Side-chain replacements in a nanobody against the helicase DnaB

The target is a cyanobacterial DnaB, the helicase that unwinds DNA during bacterial replication; the sequence used here may be a single domain of it.

Target sequence: MQKRFGVHGPQPRLAQLLTEGLDQLEPLRSHTLTRLEELRPVILSESLRRRVNPMLVAAVLFDEMQHAKPGESHPIAAHSGLFSTLGPAQLGLGEMVHQGLLPADATPEQLEAARDALLDPEQNVTLLVGKFERLQKELELTTPLPPIASRSPHEAKALATLAYLHNGKLDYPARVLRYMQDPELHALLYGNRRKQLPPLI

The site is mostly helical. It includes the target's charged Glu46, Arg49 and Arg50, a loop carrying Leu101 and Leu102, and helical stretches around Ala113 and Thr126. The binder is a 117-residue nanobody with three binding loops, CDR1 to CDR3, numbered sequentially along the chain rather than by an antibody scheme.

Starting binder: EVQLVESGGGLVQPGGSLRLSCAASGGSTILLKIGWFRQAPGKEREFVAAIDWIKRTTAYADSVKGRFTISADNSKNTAYLQMNSLKPEDTAVYYCAKFKGSTPTDWGQGTLVTVSS

In silico complex, binder last:
Amino acid sequence: MQKRFGVHGPQPRLAQLLTEGLDQLEPLRSHTLTRLEELRPVILSESLRRRVNPMLVAAVLFDEMQHAKPGESHPIAAHSGLFSTLGPAQLGLGEMVHQGLLPADATPEQLEAARDALLDPEQNVTLLVGKFERLQKELELTTPLPPIASRSPHEAKALATLAYLHNGKLDYPARVLRYMQDPELHALLYGNRRKQLPPLI
Amino acid sequence: EVQLVESGGGLVQPGGSLRLSCAASGGSTILLKIGWFRQAPGKEREFVAAIDWIKRTTAYADSVKGRFTISADNSKNTAYLQMNSLKPEDTAVYYCAKFKGSTPTDWGQGTLVTVSS
């Protein structure tokens, strides 16, 4: 059963069927899932700390990385000004201003440092979580936190609103909510809780 | 190139308070992660406190928790260390440092804090 309102956690058989029948671009999907698994620790730790839904964060990252333009993450192309958004979550300098990390009248040197922060995958994910925390507070939205599945259209609307405000495209919320119901994405975050190796220094 | 300048050190009696400042100037002045270290005579430099602006978190050495508070004001490109309930063992040269990841990369010249009767 697919929930049109973005139910989270272990999903019914219908959500599994939809995921298994969806686009199987295996090399790109596999590559994206590998990159997302590398980011799993920061996704979980920052989302928990800031009370943001980790499946929303993962789904947004998955979609942005699947649709990334060639060269967007290359430092030379990123500093050329060809792209208005940067890094795995496709964040702009305006978000750093909204979070109080960059002045509105930043110098060229401050802009370079800000672009470097956006290109760092872990800092980029941290900023994405910070964006959703900020928007949740500003709009007084309450979203479900795993393992609790969404039980209301209000919670699904809150998730869709956050997705819309990230990208601004009308089809984006539905796509993100579909990814949030993807059993493989869910299993990547929650299906195996084995001990992680210490981070490399 | 960033330059870090500490100030606010001095002589203070046990139980007293001081507020250290670390002003950043020069090229890149976004203080994303900055911290304080100290070095007592004849000892190695040790970590005191750090603040991470992106994560909005702070960290403290066990020896100063509850007595010292780190803060920062990005509009002034300045970090602060409020030191309360000072003890003689807090006597040291205090340095601020800018971090890249977990590694301090740019250091100030230091400011002396002496806690003595």

All structures and outcomes here come from computation, not experiment. Each design makes one replacement in the running best, initially the starting binder, which the prediction cannot place on the target with confidence.

Q: What does K55D, in the binder's CDR2, do?

A: It underperforms the starting binder in silico. A long, positive side chain becomes a short, negative one. Neither version has a reliable placement, so no particular contact can be blamed, but the position may prefer positive charge or greater reach.

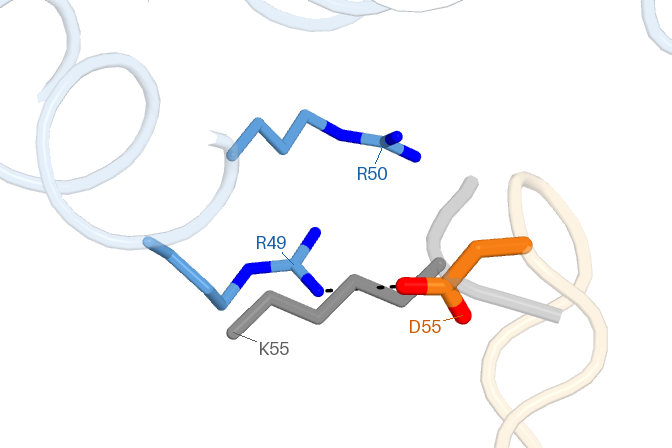
K55D near the target's Arg49 and Arg50, with the old binder laid onto the new pose, the old side chain gray, the new one orange and target residues blue. Here and below, any dashes link polar atoms that lie close in one sampled model; the text follows the consensus of the predictions, so the two can differ.

Q: How does I54E, one position earlier in CDR2, fare?

A: This design underperforms in silico. Glutamate puts a charge where the binder had a branched hydrocarbon. That would be costly if the side chain had to be buried, though with both poses uncertain this is only a conjecture.

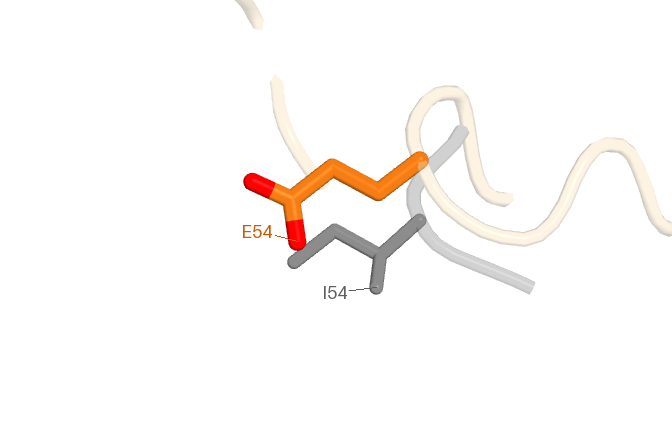
I54E, with the old binder laid onto the new pose and no target residue near enough to draw.

Q: What happens with S28F in CDR1?

A: In silico, phenylalanine underperforms the original serine. A large aromatic ring offers more surface for packing than a small hydroxyl, but also needs more room. The binder remains without a dependable pose, so contacts cannot explain the loss.

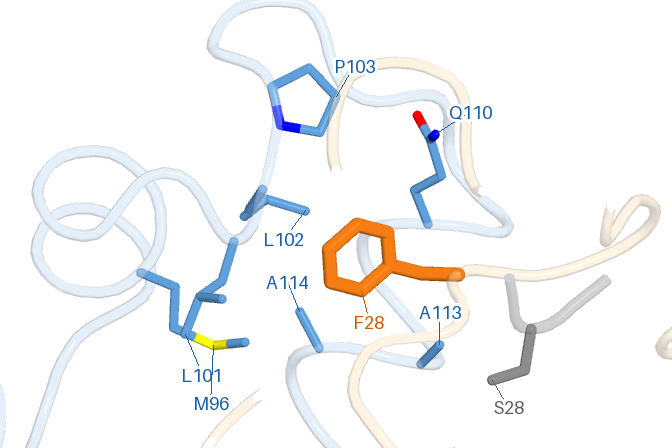
S28F, with the old binder laid onto the new pose, among target residues including Leu101, Leu102, Gln110 and Ala113.

Q: What is the effect of R56L in CDR2?

A: The replacement underperforms in silico. Leucine is shorter than arginine and has neither its charge nor its hydrogen-bond donors. Any of these could matter, since neither binder settles convincingly on the target.

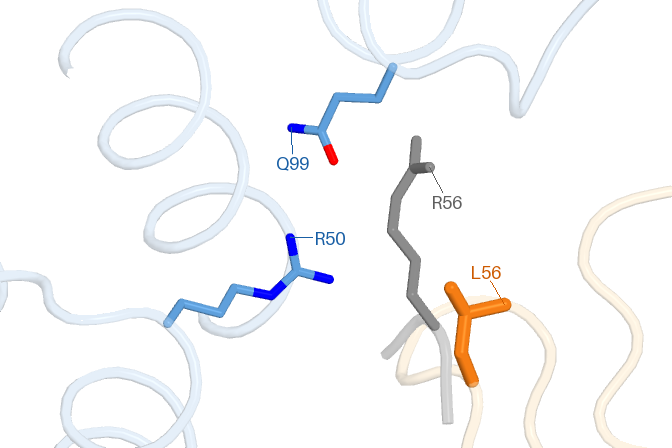
R56L with the target's Arg50 and Gln99.

Q: How does K55R compare with the running best?

A: The two are about level in silico, and Lys55 stays. Both placements are uncertain. Still, arginine keeps the length and positive charge that aspartate removed, which supports the idea that this binder position favors a long, basic side chain.

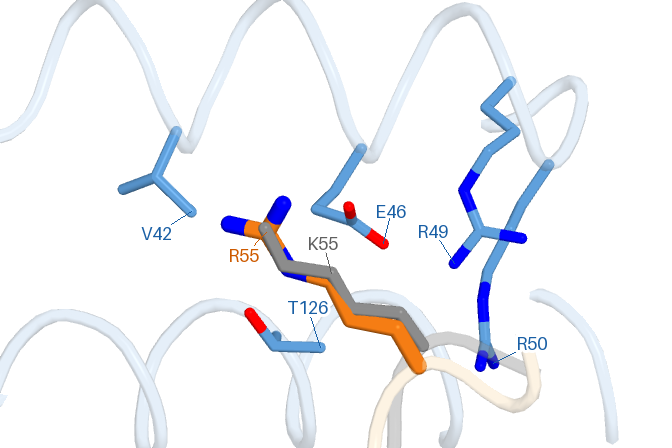
K55R with the target's Val42, Glu46, Arg49, Arg50 and Thr126.

Q: What comes of R56Y?

A: Tyrosine underperforms arginine in silico, with no trustworthy pose for either. Unlike leucine, it can hydrogen-bond through its side chain, so a single polar group on a rigid ring seems not to stand in for the binder's Arg56.

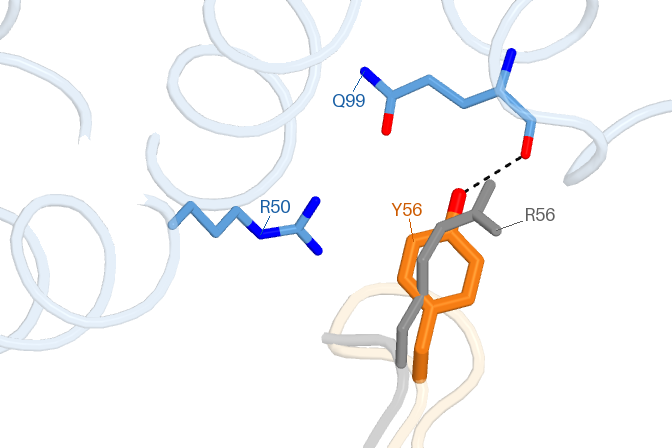
R56Y beside the target's Arg50 and Gln99.

Q: And R56F, the same ring without the hydroxyl?

A: It too underperforms in silico, and the placement remains unresolved. Leucine, tyrosine and phenylalanine are all uncharged and more hydrophobic than arginine. The binder may need charge or flexibility here, although no contact shows which.

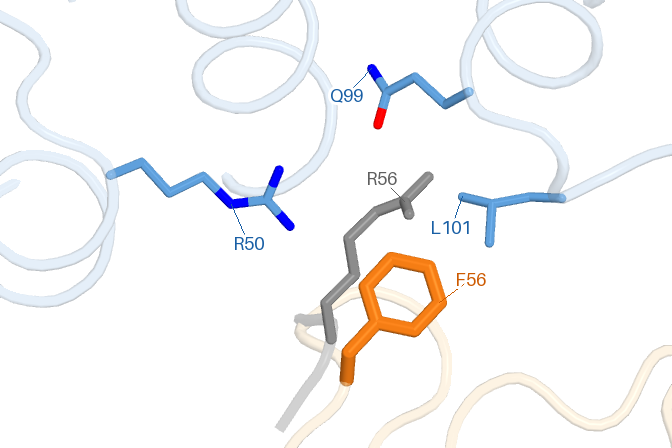
R56F with the target's Arg50, Gln99 and Leu101.

Q: What does T57S, further along CDR2, change?

A: The design roughly matches the running best in silico and is not carried forward. Serine keeps threonine's hydroxyl and drops its methyl group. That methyl appears to matter little in this background, where neither version docks reliably.

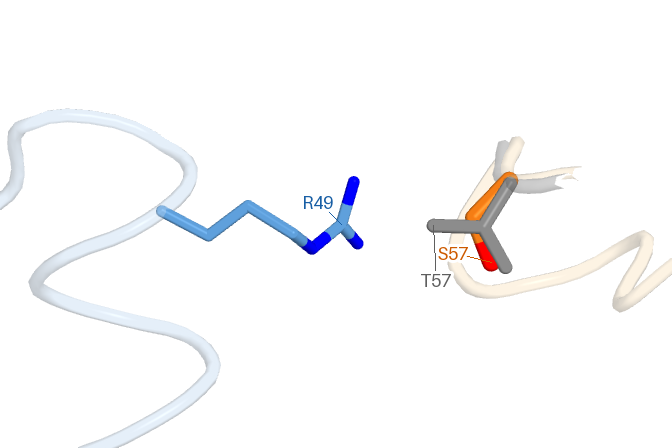
T57S near the target's Arg49.

Q: Back at the binder's position 54, how does I54H do?

A: Histidine underperforms isoleucine in silico. There is no firm pose to inspect on either side of the comparison. Like glutamate, histidine brings polar atoms to a purely nonpolar position, which may be their shared drawback.

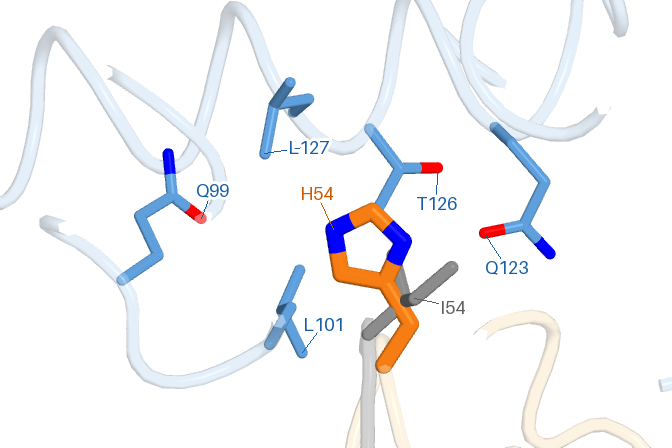
I54H with the target's Gln99, Leu101, Gln123, Thr126 and Leu127.

Q: What about I54T?

A: The result is a design that underperforms in silico, again with its location in doubt. Threonine branches at the same carbon as isoleucine but is smaller and carries a hydroxyl. Branching alone, it seems, is not enough.

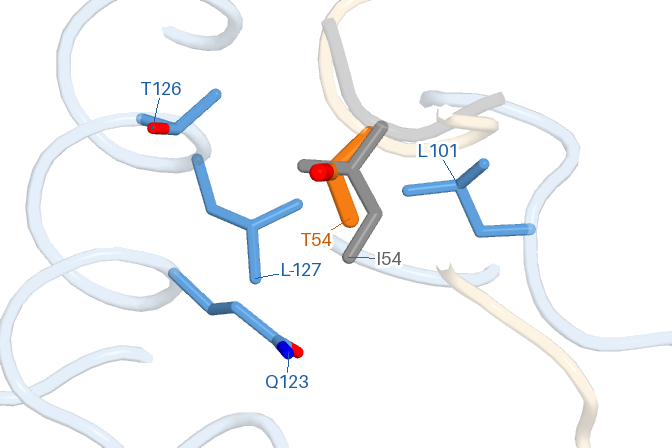
I54T with the target's Leu101, Gln123, Thr126 and Leu127.

Q: Where does I54L stand?

A: It is about even with the running best in silico, so Ile54 is retained. Leucine has the same size and nonpolar character in a different shape. The poses are still unsettled, but the four replacements together suggest that hydrocarbon bulk matters more here than exact branching.

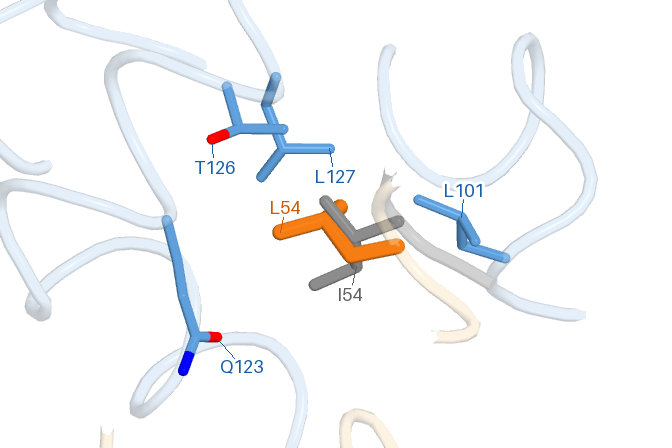
I54L alongside the target's Leu101, Gln123, Thr126 and Leu127.

Q: How does S28D, in CDR1, turn out?

A: In silico it makes no clear difference, and Ser28 stays. No dependable pose emerges. Since the small, charged aspartate is tolerated and phenylalanine is not, this binder position may suit a compact, polar residue.

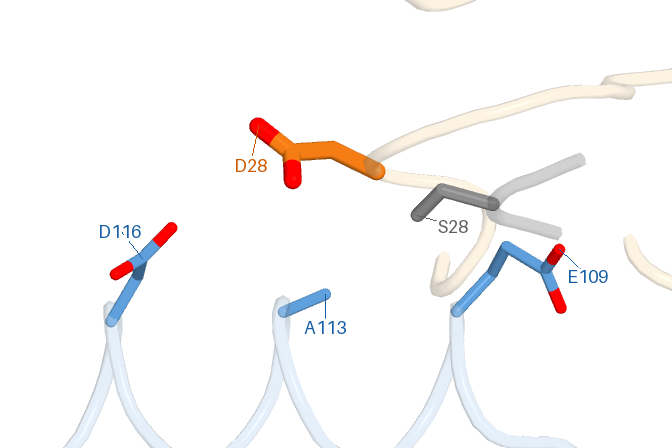
S28D near the target's Glu109, Ala113 and Asp116.

Q: What follows from I30L, also in CDR1?

A: This design outperforms the starting binder in silico and becomes the running best. With Ile30 there was no credible placement; now the binder's Leu30 rests against the target's Gln110, Ala113 and Ala114. The two alanines offer a low, nonpolar patch on a helix. Leucine branches one carbon further from the backbone than isoleucine, and that shape plausibly fits the patch better.

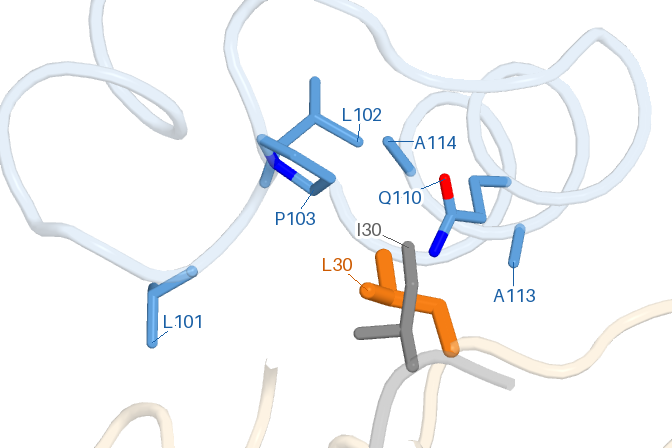
I30L among the target's Leu101, Leu102, Pro103, Gln110, Ala113 and Ala114.

Q: With Leu30 in place, what does K55E do in CDR2?

A: It underperforms the running best in silico by a wide margin. The binder's Lys55 lies against the target's Glu46 and Thr126, forms a salt bridge with Glu46 and makes a backbone hydrogen bond with Arg49. With glutamate, the binder can no longer be placed confidently. A likely cause is that attraction to Glu46 turns into repulsion, which also fits the loss with aspartate and the tolerance of arginine. Lys55 stays.

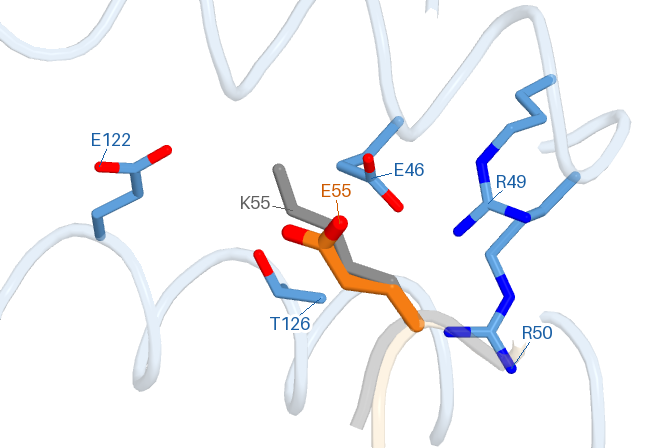
K55E laid onto the earlier design's pose, with the target's Glu46, Arg49, Arg50, Glu122 and Thr126.

Q: What is the outcome of W53S in CDR2?

A: Serine outperforms tryptophan in silico by a large margin, and this design, carrying I30L/W53S, is the new running best. Local contacts do not explain it: both residues only graze the target's Leu101. The gains are in CDR1, where the binder's Gly27 acquires a backbone hydrogen bond with the target's Thr107, Leu30 adds packing against Leu102, and Leu32 meets Leu101. Perhaps the bulky tryptophan kept the neighboring loop from settling against the target.

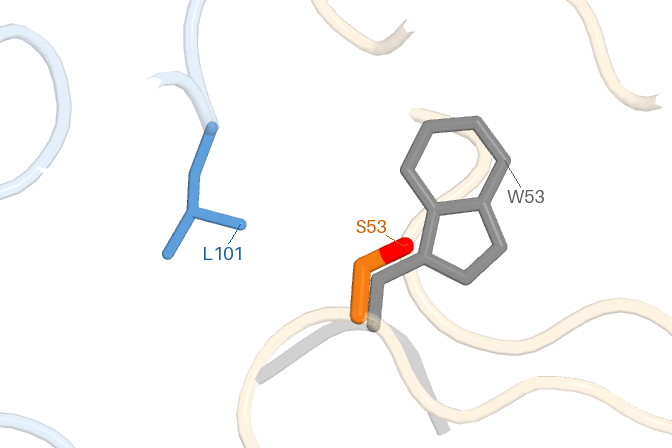
W53S next to the target's Leu101.

Q: How does F99I, in CDR3, perform?

A: It comes out about the same in silico, so the binder keeps Phe99. Neither side chain makes a lasting contact with the target, which probably explains why exchanging one hydrophobic residue for another matters little.

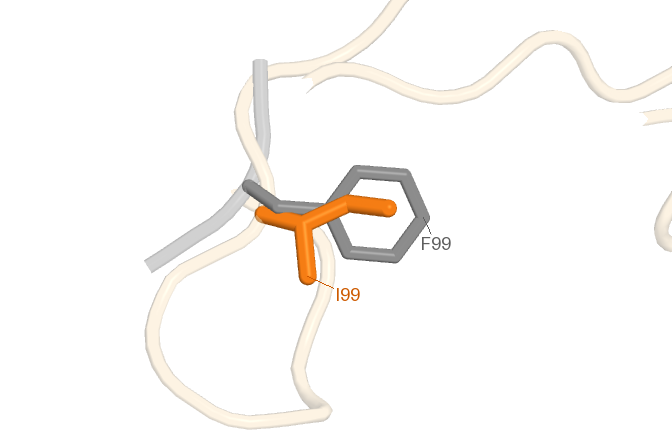
F99I, with no target residue close enough to be shown.

The best design overall is I30L/W53S. It far outperforms the starting binder in silico, though its predicted interface is only moderately certain.

Final binder: EVQLVESGGGLVQPGGSLRLSCAASGGSTLLLKIGWFRQAPGKEREFVAAIDSIKRTTAYADSVKGRFTISADNSKNTAYLQMNSLKPEDTAVYYCAKFKGSTPTDWGQGTLVTVSS

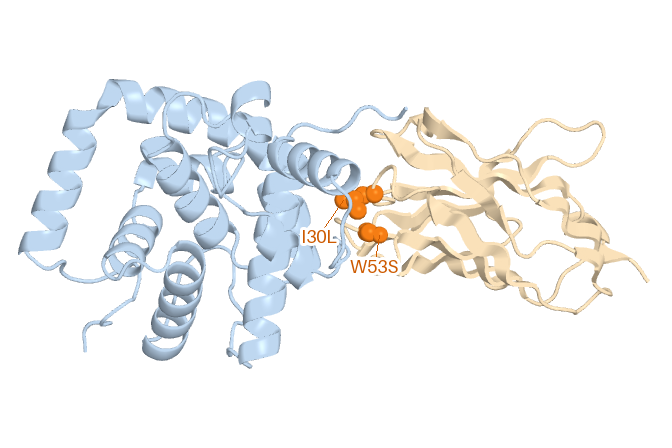
The final complex, with the target pale blue, the binder pale orange and the side chains that differ from the start as orange spheres.

The predictions favor an interface carried by CDR1 and CDR2. In CDR1, they favor leucine over isoleucine at position 30, against the target's Leu102, Gln110, Ala113 and Ala114. The binder's Leu32 and framework Asn74 pack against the target's Leu101, and Gly27 makes a backbone hydrogen bond with Thr107, though none of these three binder positions was varied.

In CDR2, the predictions favor a small serine at 53 and an aliphatic residue, isoleucine or leucine, at 54. The binder's Ile54 nestles against the target's Gln123, Thr126 and Leu127 and shares a backbone hydrogen bond with Arg50. Position 55 does best with lysine or arginine, although in the final model Lys55 keeps only its backbone hydrogen bond with the target's Arg49, so the Glu46 salt bridge is a tentative explanation. Arg56 is preferred to every alternative tried, despite lying close to the like charge of the target's Arg50, a preference the contacts leave unexplained.

The predictions argue against acidic residues at the binder's position 55, polar ones at 54, hydrophobic ones at 56, and bulky rings at 28 or 53. The lessons for 28, 54 and 56 are the least secure, because they come from designs whose placement on the target was uncertain.